The target was an HPt domain-containing protein from Lunatimonas, or possibly one domain of it: MDKPDRHEKIYDLINLEEISGGSNEFIEQMILLFLDQAENTMKGMKQALDTGNIREIRNLAHQLKPSVDNIRVEELGKTIRQVEDLAENRPNSSDLPHQVSLAMEQLAELVGQLKRDFSSLL

The starting binder was a nanobody: QVQLQESGGGVVGPGGSLRLACAFSGRTSSIRLRAWFRQTPGEERDFVAAIHLRYGKISYGDFVEGRFTITRDNAKNTVNLQMNFLKPEDTADYYCAAYSPRSEGFFADYWGQGTQVTVSS

Folding the sequences together gives this model.
Amino acid sequence: MDKPDRHEKIYDLINLEEISGGSNEFIEQMILLFLDQAENTMKGMKQALDTGNIREIRNLAHQLKPSVDNIRVEELGKTIRQVEDLAENRPNSSDLPHQVSLAMEQLAELVGQLKRDFSSLL
Amino acid sequence: QVQLQESGGGVVGPGGSLRLACAFSGRTSSIRLRAWFRQTPGEERDFVAAIHLRYGKISYGDFVEGRFTITRDNAKNTVNLQMNFLKPEDTADYYCAAYSPRSEGFFADYWGQGTQVTVSS
């Protein structure tokens, strides 16, 4: 579903604000760290799909989950849980490659939004 | 497989200076953010300073007010915190921390054991 040009944020920072004690400087460092994690996850998931490495798909989904929850990206959170569950419990399901591709698309959208919103840090 | 070792804590009078160091060893190539935190008894941990190794961004907690400077020394593989104009409220245990791209939920992957800074009036 397409969003308007003035996108509503698909993330929110209220948890990071609490964790940081209100420090914008700390929040900015955590955003840069998340961009590093997201890049690693997208590259790793693509490679794991291409090579059939189901264990790595599960591990990447598991590792990303707490960060996605903490910046409250609801749809990606649902998708990454589905990826983790399929990789663990139904690794041969045709749904697994589909959900991994969807997770990568949703993660790419989130990264794009963060890069626009925090472009002064880049 | 990353190890952190802090040094440089001690006792000083108000207005004094201390230099903390955090030595990093082991497989440090994955580390993206190096940070300092502090904690007083009965309080939550406070962000003091950080340096992002990929983007070069340096950040400080609001209470620092220009008094502290974080630097890195690539030859010694250390991150240092120069603390000037110390106040009694700076009394705390100071911890160094390191983050990788695999950090869960914005928690640091590695922590030092801490070094005590005491500013006595």

The site was largely helical, combining hydrophobic target residues (Phe26, Met30, Leu32, Leu33, Phe34) with acidic ones (Glu25, Glu28, Asp36) and neutral polar ones (Gln29, Gln37, Ser67, Asn70). Numbering is sequential along each chain and follows no antibody scheme. No experiment underlies the structures or binding outcomes described here; all are computed predictions.

## Variant 1

Binder Ser59, which hydrogen-bonded to target Glu25 and Gln29, was changed to Leu, alongside Tyr99 to Val and Ser100 to Thr. Tyr99 had rested on target Met30 and Leu33, and Ser100 had grazed the latter. Predicted binding fell far below that of the starting design, which remained the current lead. No reliable pose emerged to explain why.

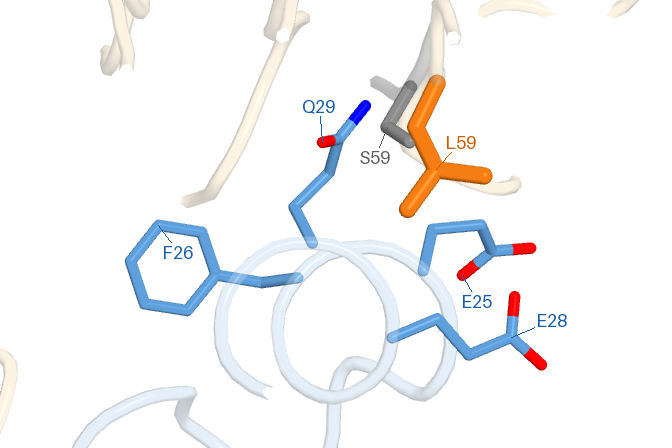
Ser59 to Leu near target Glu25 and Gln29, with the old side chain gray, the new one orange and target residues blue. Only one of the repeated predictions is pictured each time, with dashes for its possible hydrogen bonds; the discussion ignores those that don't recur across predictions.

## Variant 2

Ala50 to Ser, Lys57 to Tyr and Arg102 to Ser altered, respectively, a contact with target Gln29, salt bridges to Glu25 and Glu28, and a contact with Gln63. Applied to the lead, they strongly disfavored predicted binding. Ser50 and Tyr57 found new hydrogen bonds, but these probably could not repay the lost charge pairing on an acidic surface.

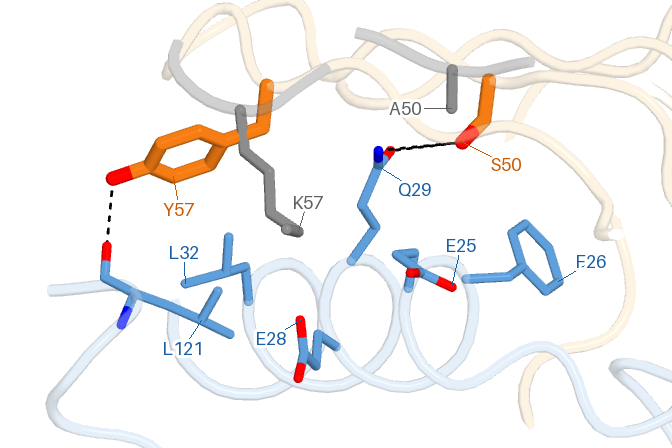
Lys57 to Tyr and Ala50 to Ser, with target Glu25, Glu28 and Gln29.

## Variant 3

Binder Leu33, lying against target Gln29, was changed to Arg, with Tyr55 to Phe and Gly105 to Asn. Tyr55 had touched target Leu32 and Leu122, and the Gly105 backbone had bonded to Ser67 and Asn70. Once these substitutions were made, the modelled interaction was severely undermined. The binder could not be placed confidently, leaving the cause open.

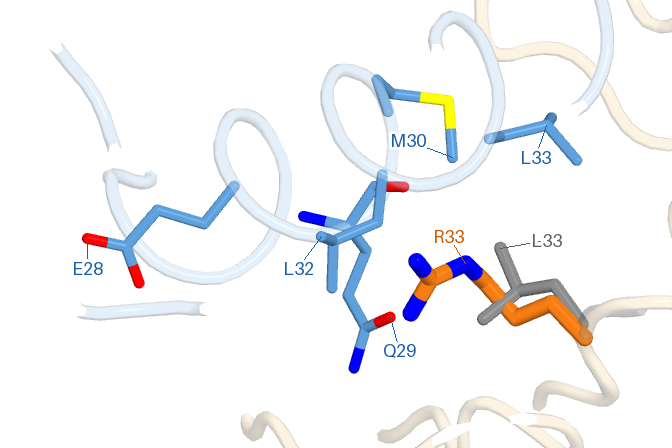
Binder Leu33 to Arg, overlaid on the earlier pose near target Gln29 and Met30.

## Variant 4

His52 to Asn, Pro101 to Ser and Gly105 to Asn replaced the respective partners of target Leu32 and Asp36, of Asn40, and of Ser67 and Asn70. The result was a better predicted binder and became the current lead. Asn52 bonded to target Gln29, while Asn105 kept bonds to Ser67 and Asn70 and added packing against Pro66. An amide may suit this polar patch, although its contribution was not isolated.

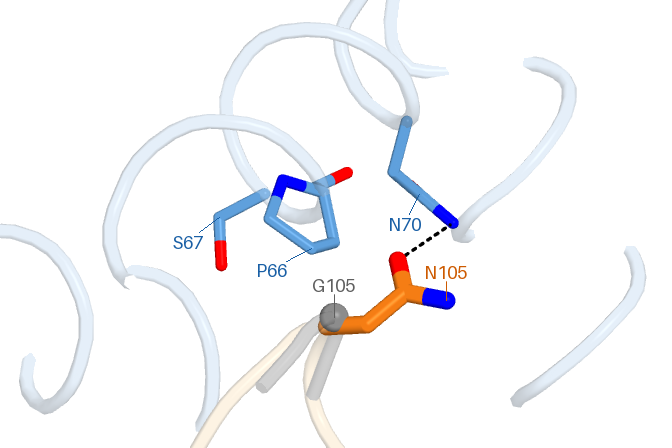
Gly105 to Asn, with target Pro66, Ser67 and Asn70.

## Variant 5

Arg54 to Lys, Ile58 to Ser and Tyr99 to Phe affected, in turn, salt bridges to target Asp36 and Glu39, faint contacts with Glu25 and Gln29, and packing against Met30 and Leu33. Predicted binding dropped sharply against the lead. Phe99 kept its packing and reached target Phe26, but Lys54 lost Glu39. The missing bridge or tyrosine hydroxyl may have mattered.

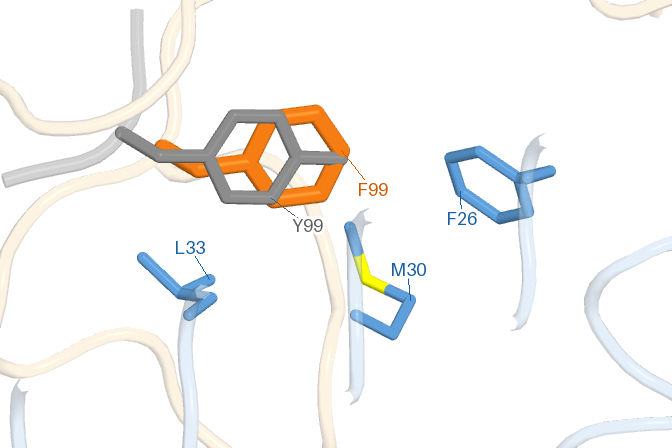
Tyr99 to Phe, with target Phe26, Met30 and Leu33.

## Variant 6

The substitutions were Tyr55 to Arg, Ser101 to Leu and Arg102 to Ser. In the lead, Tyr55 hydrogen-bonded to target Asp36 and Arg102 to Gln63, while Ser101 only brushed Gln37 and Asn40. Together they favored predicted binding and were carried forward.

Arg55 formed a salt bridge with target Asp36 while staying against Leu32, and Leu101 settled onto Asp36, Gln37 and Asn40. The backbones of binder residues 100, 101 and 103 all bonded to target Gln37. Charge pairing and a better-seated CDR3 loop plausibly shared the credit.

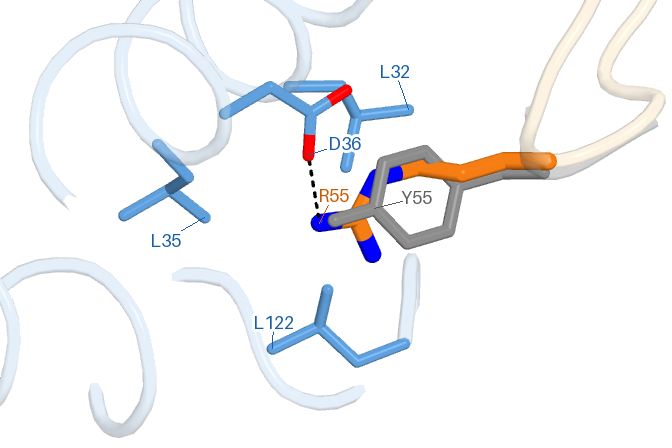
Tyr55 to Arg, with target Leu32 and Asp36.

## Variant 7

Asn52 to Val changed a residue just reaching target Gln29 and Leu32, and Leu101 to Ile one seated on Asp36, Gln37 and Asn40. With both made, the computed interaction was greatly weakened. No dependable pose resulted, so poor accommodation of side chains that branch near the backbone remained a conjecture.

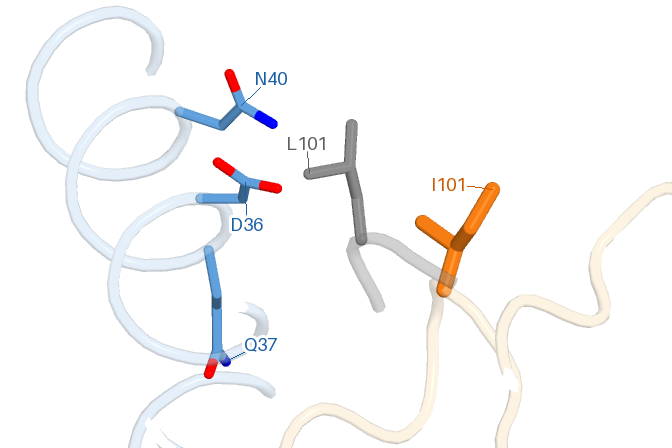
Leu101 to Ile, with target Asp36, Gln37 and Asn40.

## Variant 8

Ala50 to Pro and Ser59 to Gly replaced two partners of target Gln29, and Tyr99 to Trp enlarged the ring over Met30 and Leu33. Relative to the lead, this gave a much poorer predicted binder. Trp99 added target Phe26, but Gly59 disengaged, and binder Arg55 and Lys57 lost their salt bridges. Proline and glycine may have disturbed the CDR2 backbone.

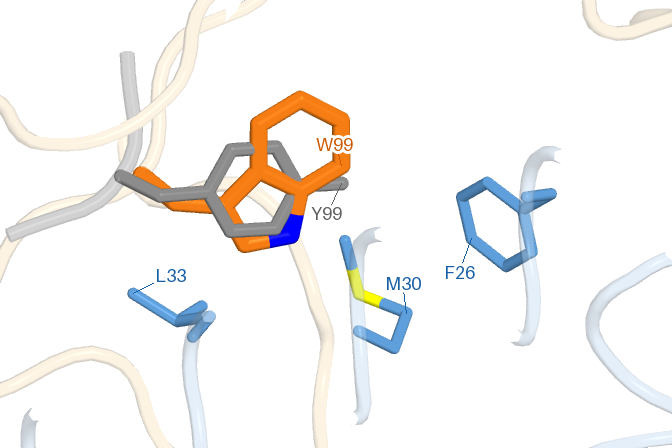
Tyr99 to Trp, with target Phe26, Met30 and Leu33.

## Variant 9

Binder Leu33 to Thr, Arg54 to Lys and Tyr99 to Arg altered the respective partners of target Gln29, of Asp36 and Glu39, and of Met30 and Leu33. Predicted binding was far below the lead's. No trustworthy pose was obtained, though placing a charge against hydrophobic residues was a plausible cost.

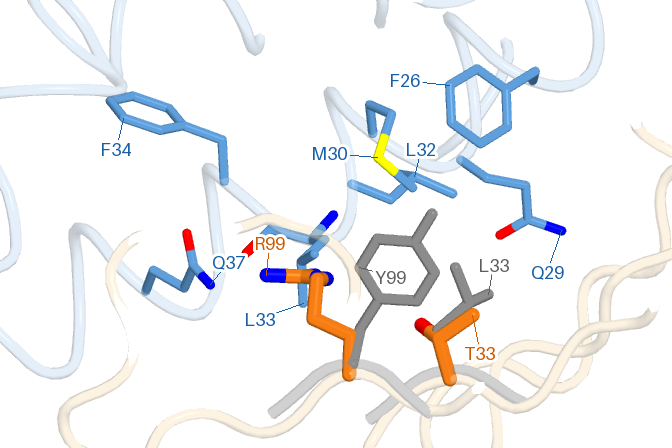
Binder Tyr99 to Arg and Leu33 to Thr, overlaid on the earlier pose near target Gln29, Met30 and Leu33.

## Variant 10

Asn52 to Gly and Ser102 to Gly removed side chains with only marginal contacts, while Glu104 to Asn shortened one lying on target Gln63 and Pro66. Applied to the lead, they heavily disfavored modelled binding. Asn104 merely grazed target Pro66, and binder Arg55 lost its bridge to Asp36. Two added glycines may also have loosened the loops.

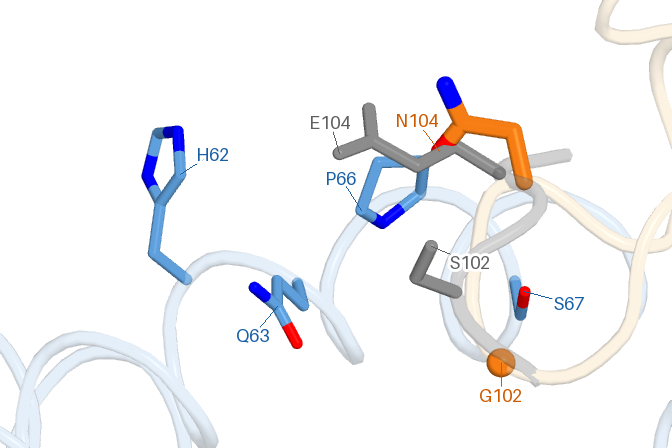
Glu104 to Asn and Ser102 to Gly, with target Gln63 and Pro66.

## Variant 11

Arg55 to Tyr and Leu101 to Ser restored earlier residues opposite target Asp36 and Gln37, and Asn105 to Asp charged the partner of Ser67 and Asn70. Once these were made, the predicted interaction was weakened. The salt bridge from position 55 vanished, as did the backbone bonds to target Gln37 and Ser67. This supported the reading of variant 6, although Asp105 may also have contributed.

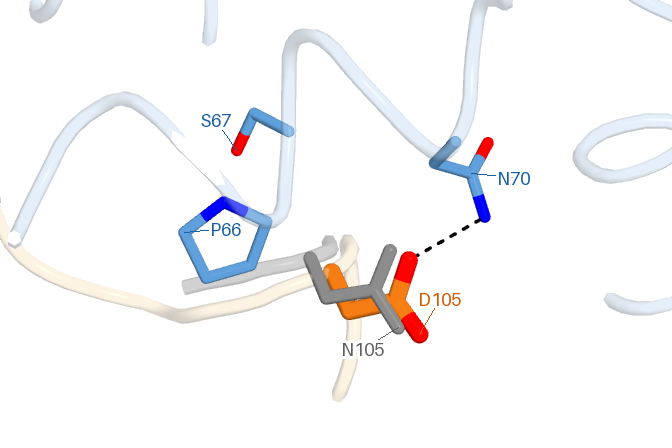
Asn105 to Asp, with target Pro66, Ser67 and Asn70.

## Variant 12

Ala50 to Thr, Tyr99 to Phe and Asn105 to Leu changed residues facing target Gln29, the Met30 patch, and Ser67 and Asn70, respectively. They made the nanobody a far poorer predicted binder than the lead. Leu105 gave up the hydrogen bonds and moved onto target Leu16, Met30 and Phe34, while binder Phe106 lost Phe34, Ser67 and Asn70. The two neighbors apparently competed for one hydrophobic surface.

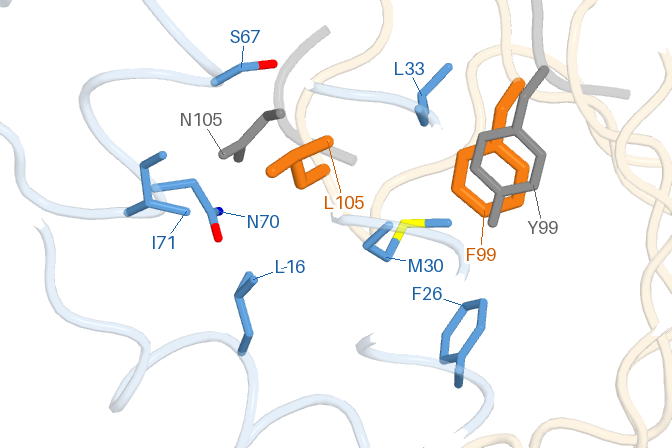
Asn105 to Leu and Tyr99 to Phe, with target Leu16, Met30, Ser67 and Asn70.

## Variant 13

Leu101 to Tyr and Asn105 to Gly altered partners of target Gln37 and Asn70, and Phe106 to Leu removed a ring nestled among Leu16, Met30, Phe34 and Ile71. Predicted binding fell steeply from the lead. Tyr101 kept only its backbone bond, Gly105 made no hydrogen bonds, and Leu106 no longer reached target Asn70 or Ile71. The losses probably accumulated along CDR3.

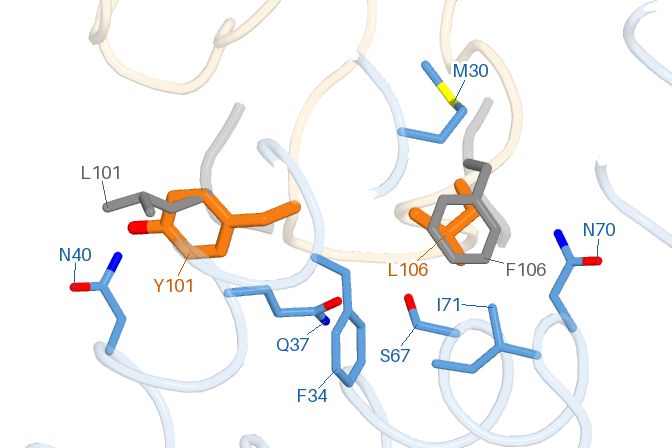
Phe106 to Leu and Leu101 to Tyr, with target Phe34, Gln37 and Ile71.

## Variant 14

Asn52 to His reverted a residue that by now scarcely met target Gln29 and Leu32, and Glu104 to Gln neutralized one resting on Gln63 and Pro66. The pair favored predicted binding, and the variant became the current lead. His52 regained its packing against target Leu32 and its hydrogen bond to Asp36, although binder Arg54 lost its bridge there. Gln104 kept only target Pro66. The contacts pointed to histidine, but neither substitution was tested alone.

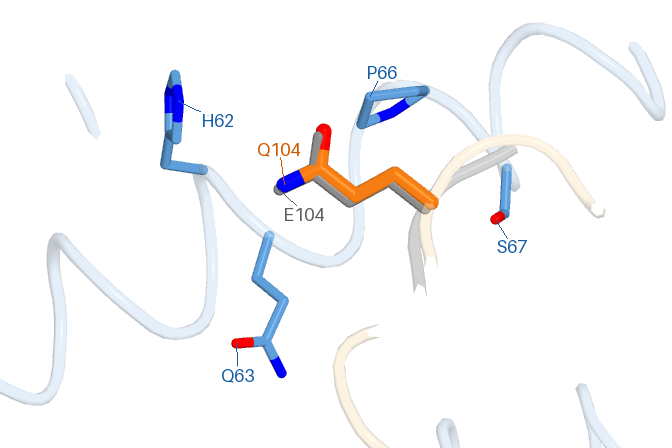
Glu104 to Gln, with target Gln63 and Pro66.

## Variant 15

Arg55 to Lys altered a partner of target Asp36, while Tyr99 to Leu and Phe106 to Leu removed two rings touching Met30. With these in place, the modelled interaction was badly undermined. Lys55 kept the salt bridge, but the pose shifted, with Leu99 moving to target Phe26 and Leu106 losing Phe34 and Ile71. Leucines seemed too small to stand in for the rings.

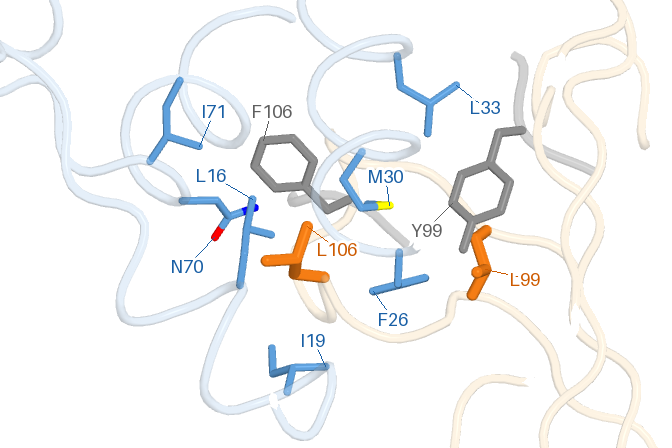
Phe106 to Leu and Tyr99 to Leu, with target Phe26, Met30 and Ile71.

## Variant 16

Ser100 to Arg and Ser103 to Gly replaced two residues whose backbones bonded to target Gln37. Relative to the lead, they gave a poorer predicted binder. Arg100 found no stable partner, and both bonds disappeared along with that from binder Leu101. The serines may therefore have helped to shape the loop.

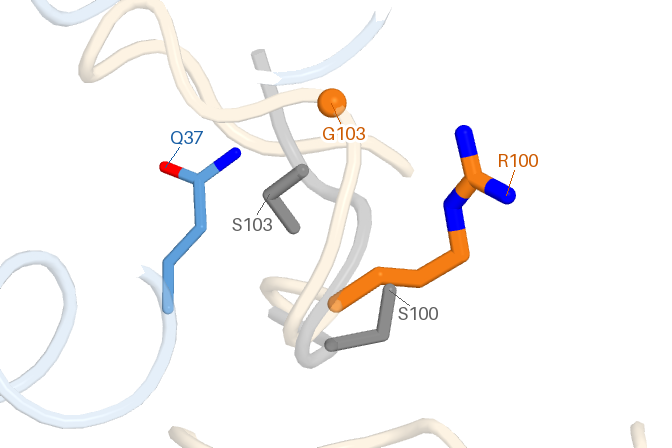
Ser103 to Gly and Ser100 to Arg, with target Gln37.

## Variant 17

Binder Arg32 to Leu, Ser59 to Arg and Phe107 to His affected, in turn, light contacts with target Leu33 and Asp36, hydrogen bonds to Glu25 and Gln29, and packing against Ile19. Applied to the lead, they disfavored predicted binding. The new leucine packed more closely, but His107 lost contact, and Arg59 gave up the hydrogen bonds and took over target Glu28 from binder Lys57. Exchanging one salt bridge for another probably gained little.

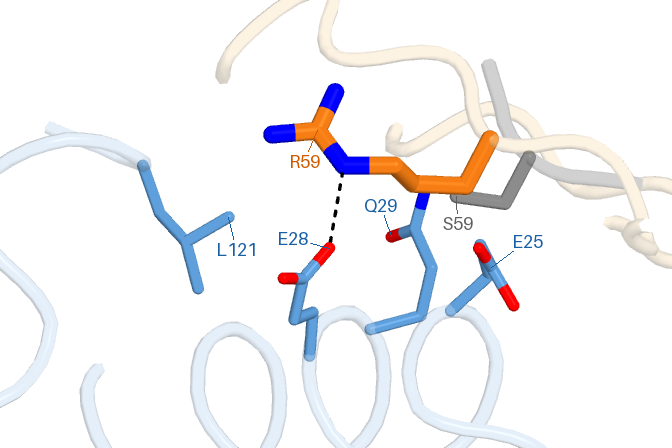
Ser59 to Arg, with target Glu25, Glu28 and Gln29.

## The resulting interface

Variant 14 was the best design overall, with predicted binding far above the start and a confidently modelled interface. Its net substitutions were Tyr55 to Arg, Pro101 to Leu, Arg102 to Ser, Glu104 to Gln and Gly105 to Asn.

Its sequence was: QVQLQESGGGVVGPGGSLRLACAFSGRTSSIRLRAWFRQTPGEERDFVAAIHLRRGKISYGDFVEGRFTITRDNAKNTVNLQMNFLKPEDTADYYCAAYSLSSQNFFADYWGQGTQVTVSS

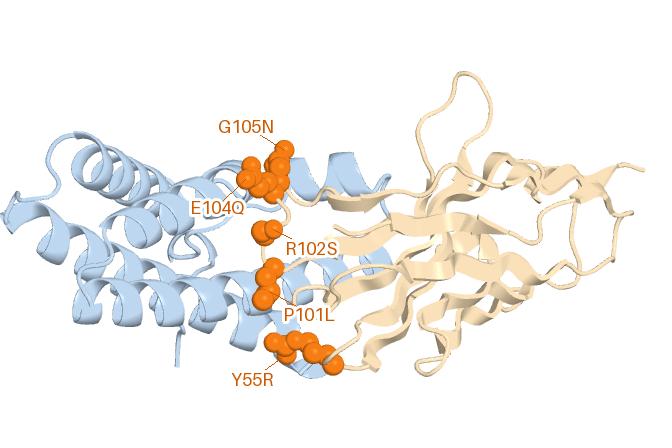
The final complex, with the target pale blue, the binder pale orange and side chains that differ from the start as orange spheres.

The predictions favored aromatic binder residues over the target's hydrophobic surface: Phe37 and Phe47 on Phe26, Tyr99 on Met30 and Leu33, Phe106 against Phe34 and Ile71, and Phe107 on Ile19. Along the acidic stretch, they favored binder His52 and Arg55 at target Asp36, Lys57 at Glu28, and a small hydrogen-bonding Ser59 at Glu25 and Gln29. In CDR3, they preferred Leu101 with serines at 100 and 103, presenting the backbone to target Gln37, and a neutral amide at 105 facing Ser67 and Asn70.

The changes to avoid, by these predictions, were replacing binder Tyr99 or Phe106, adding glycines to the loops, and removing positive charge at 55 or 57. Because every variant combined substitutions, each preference at a single position remains an inference.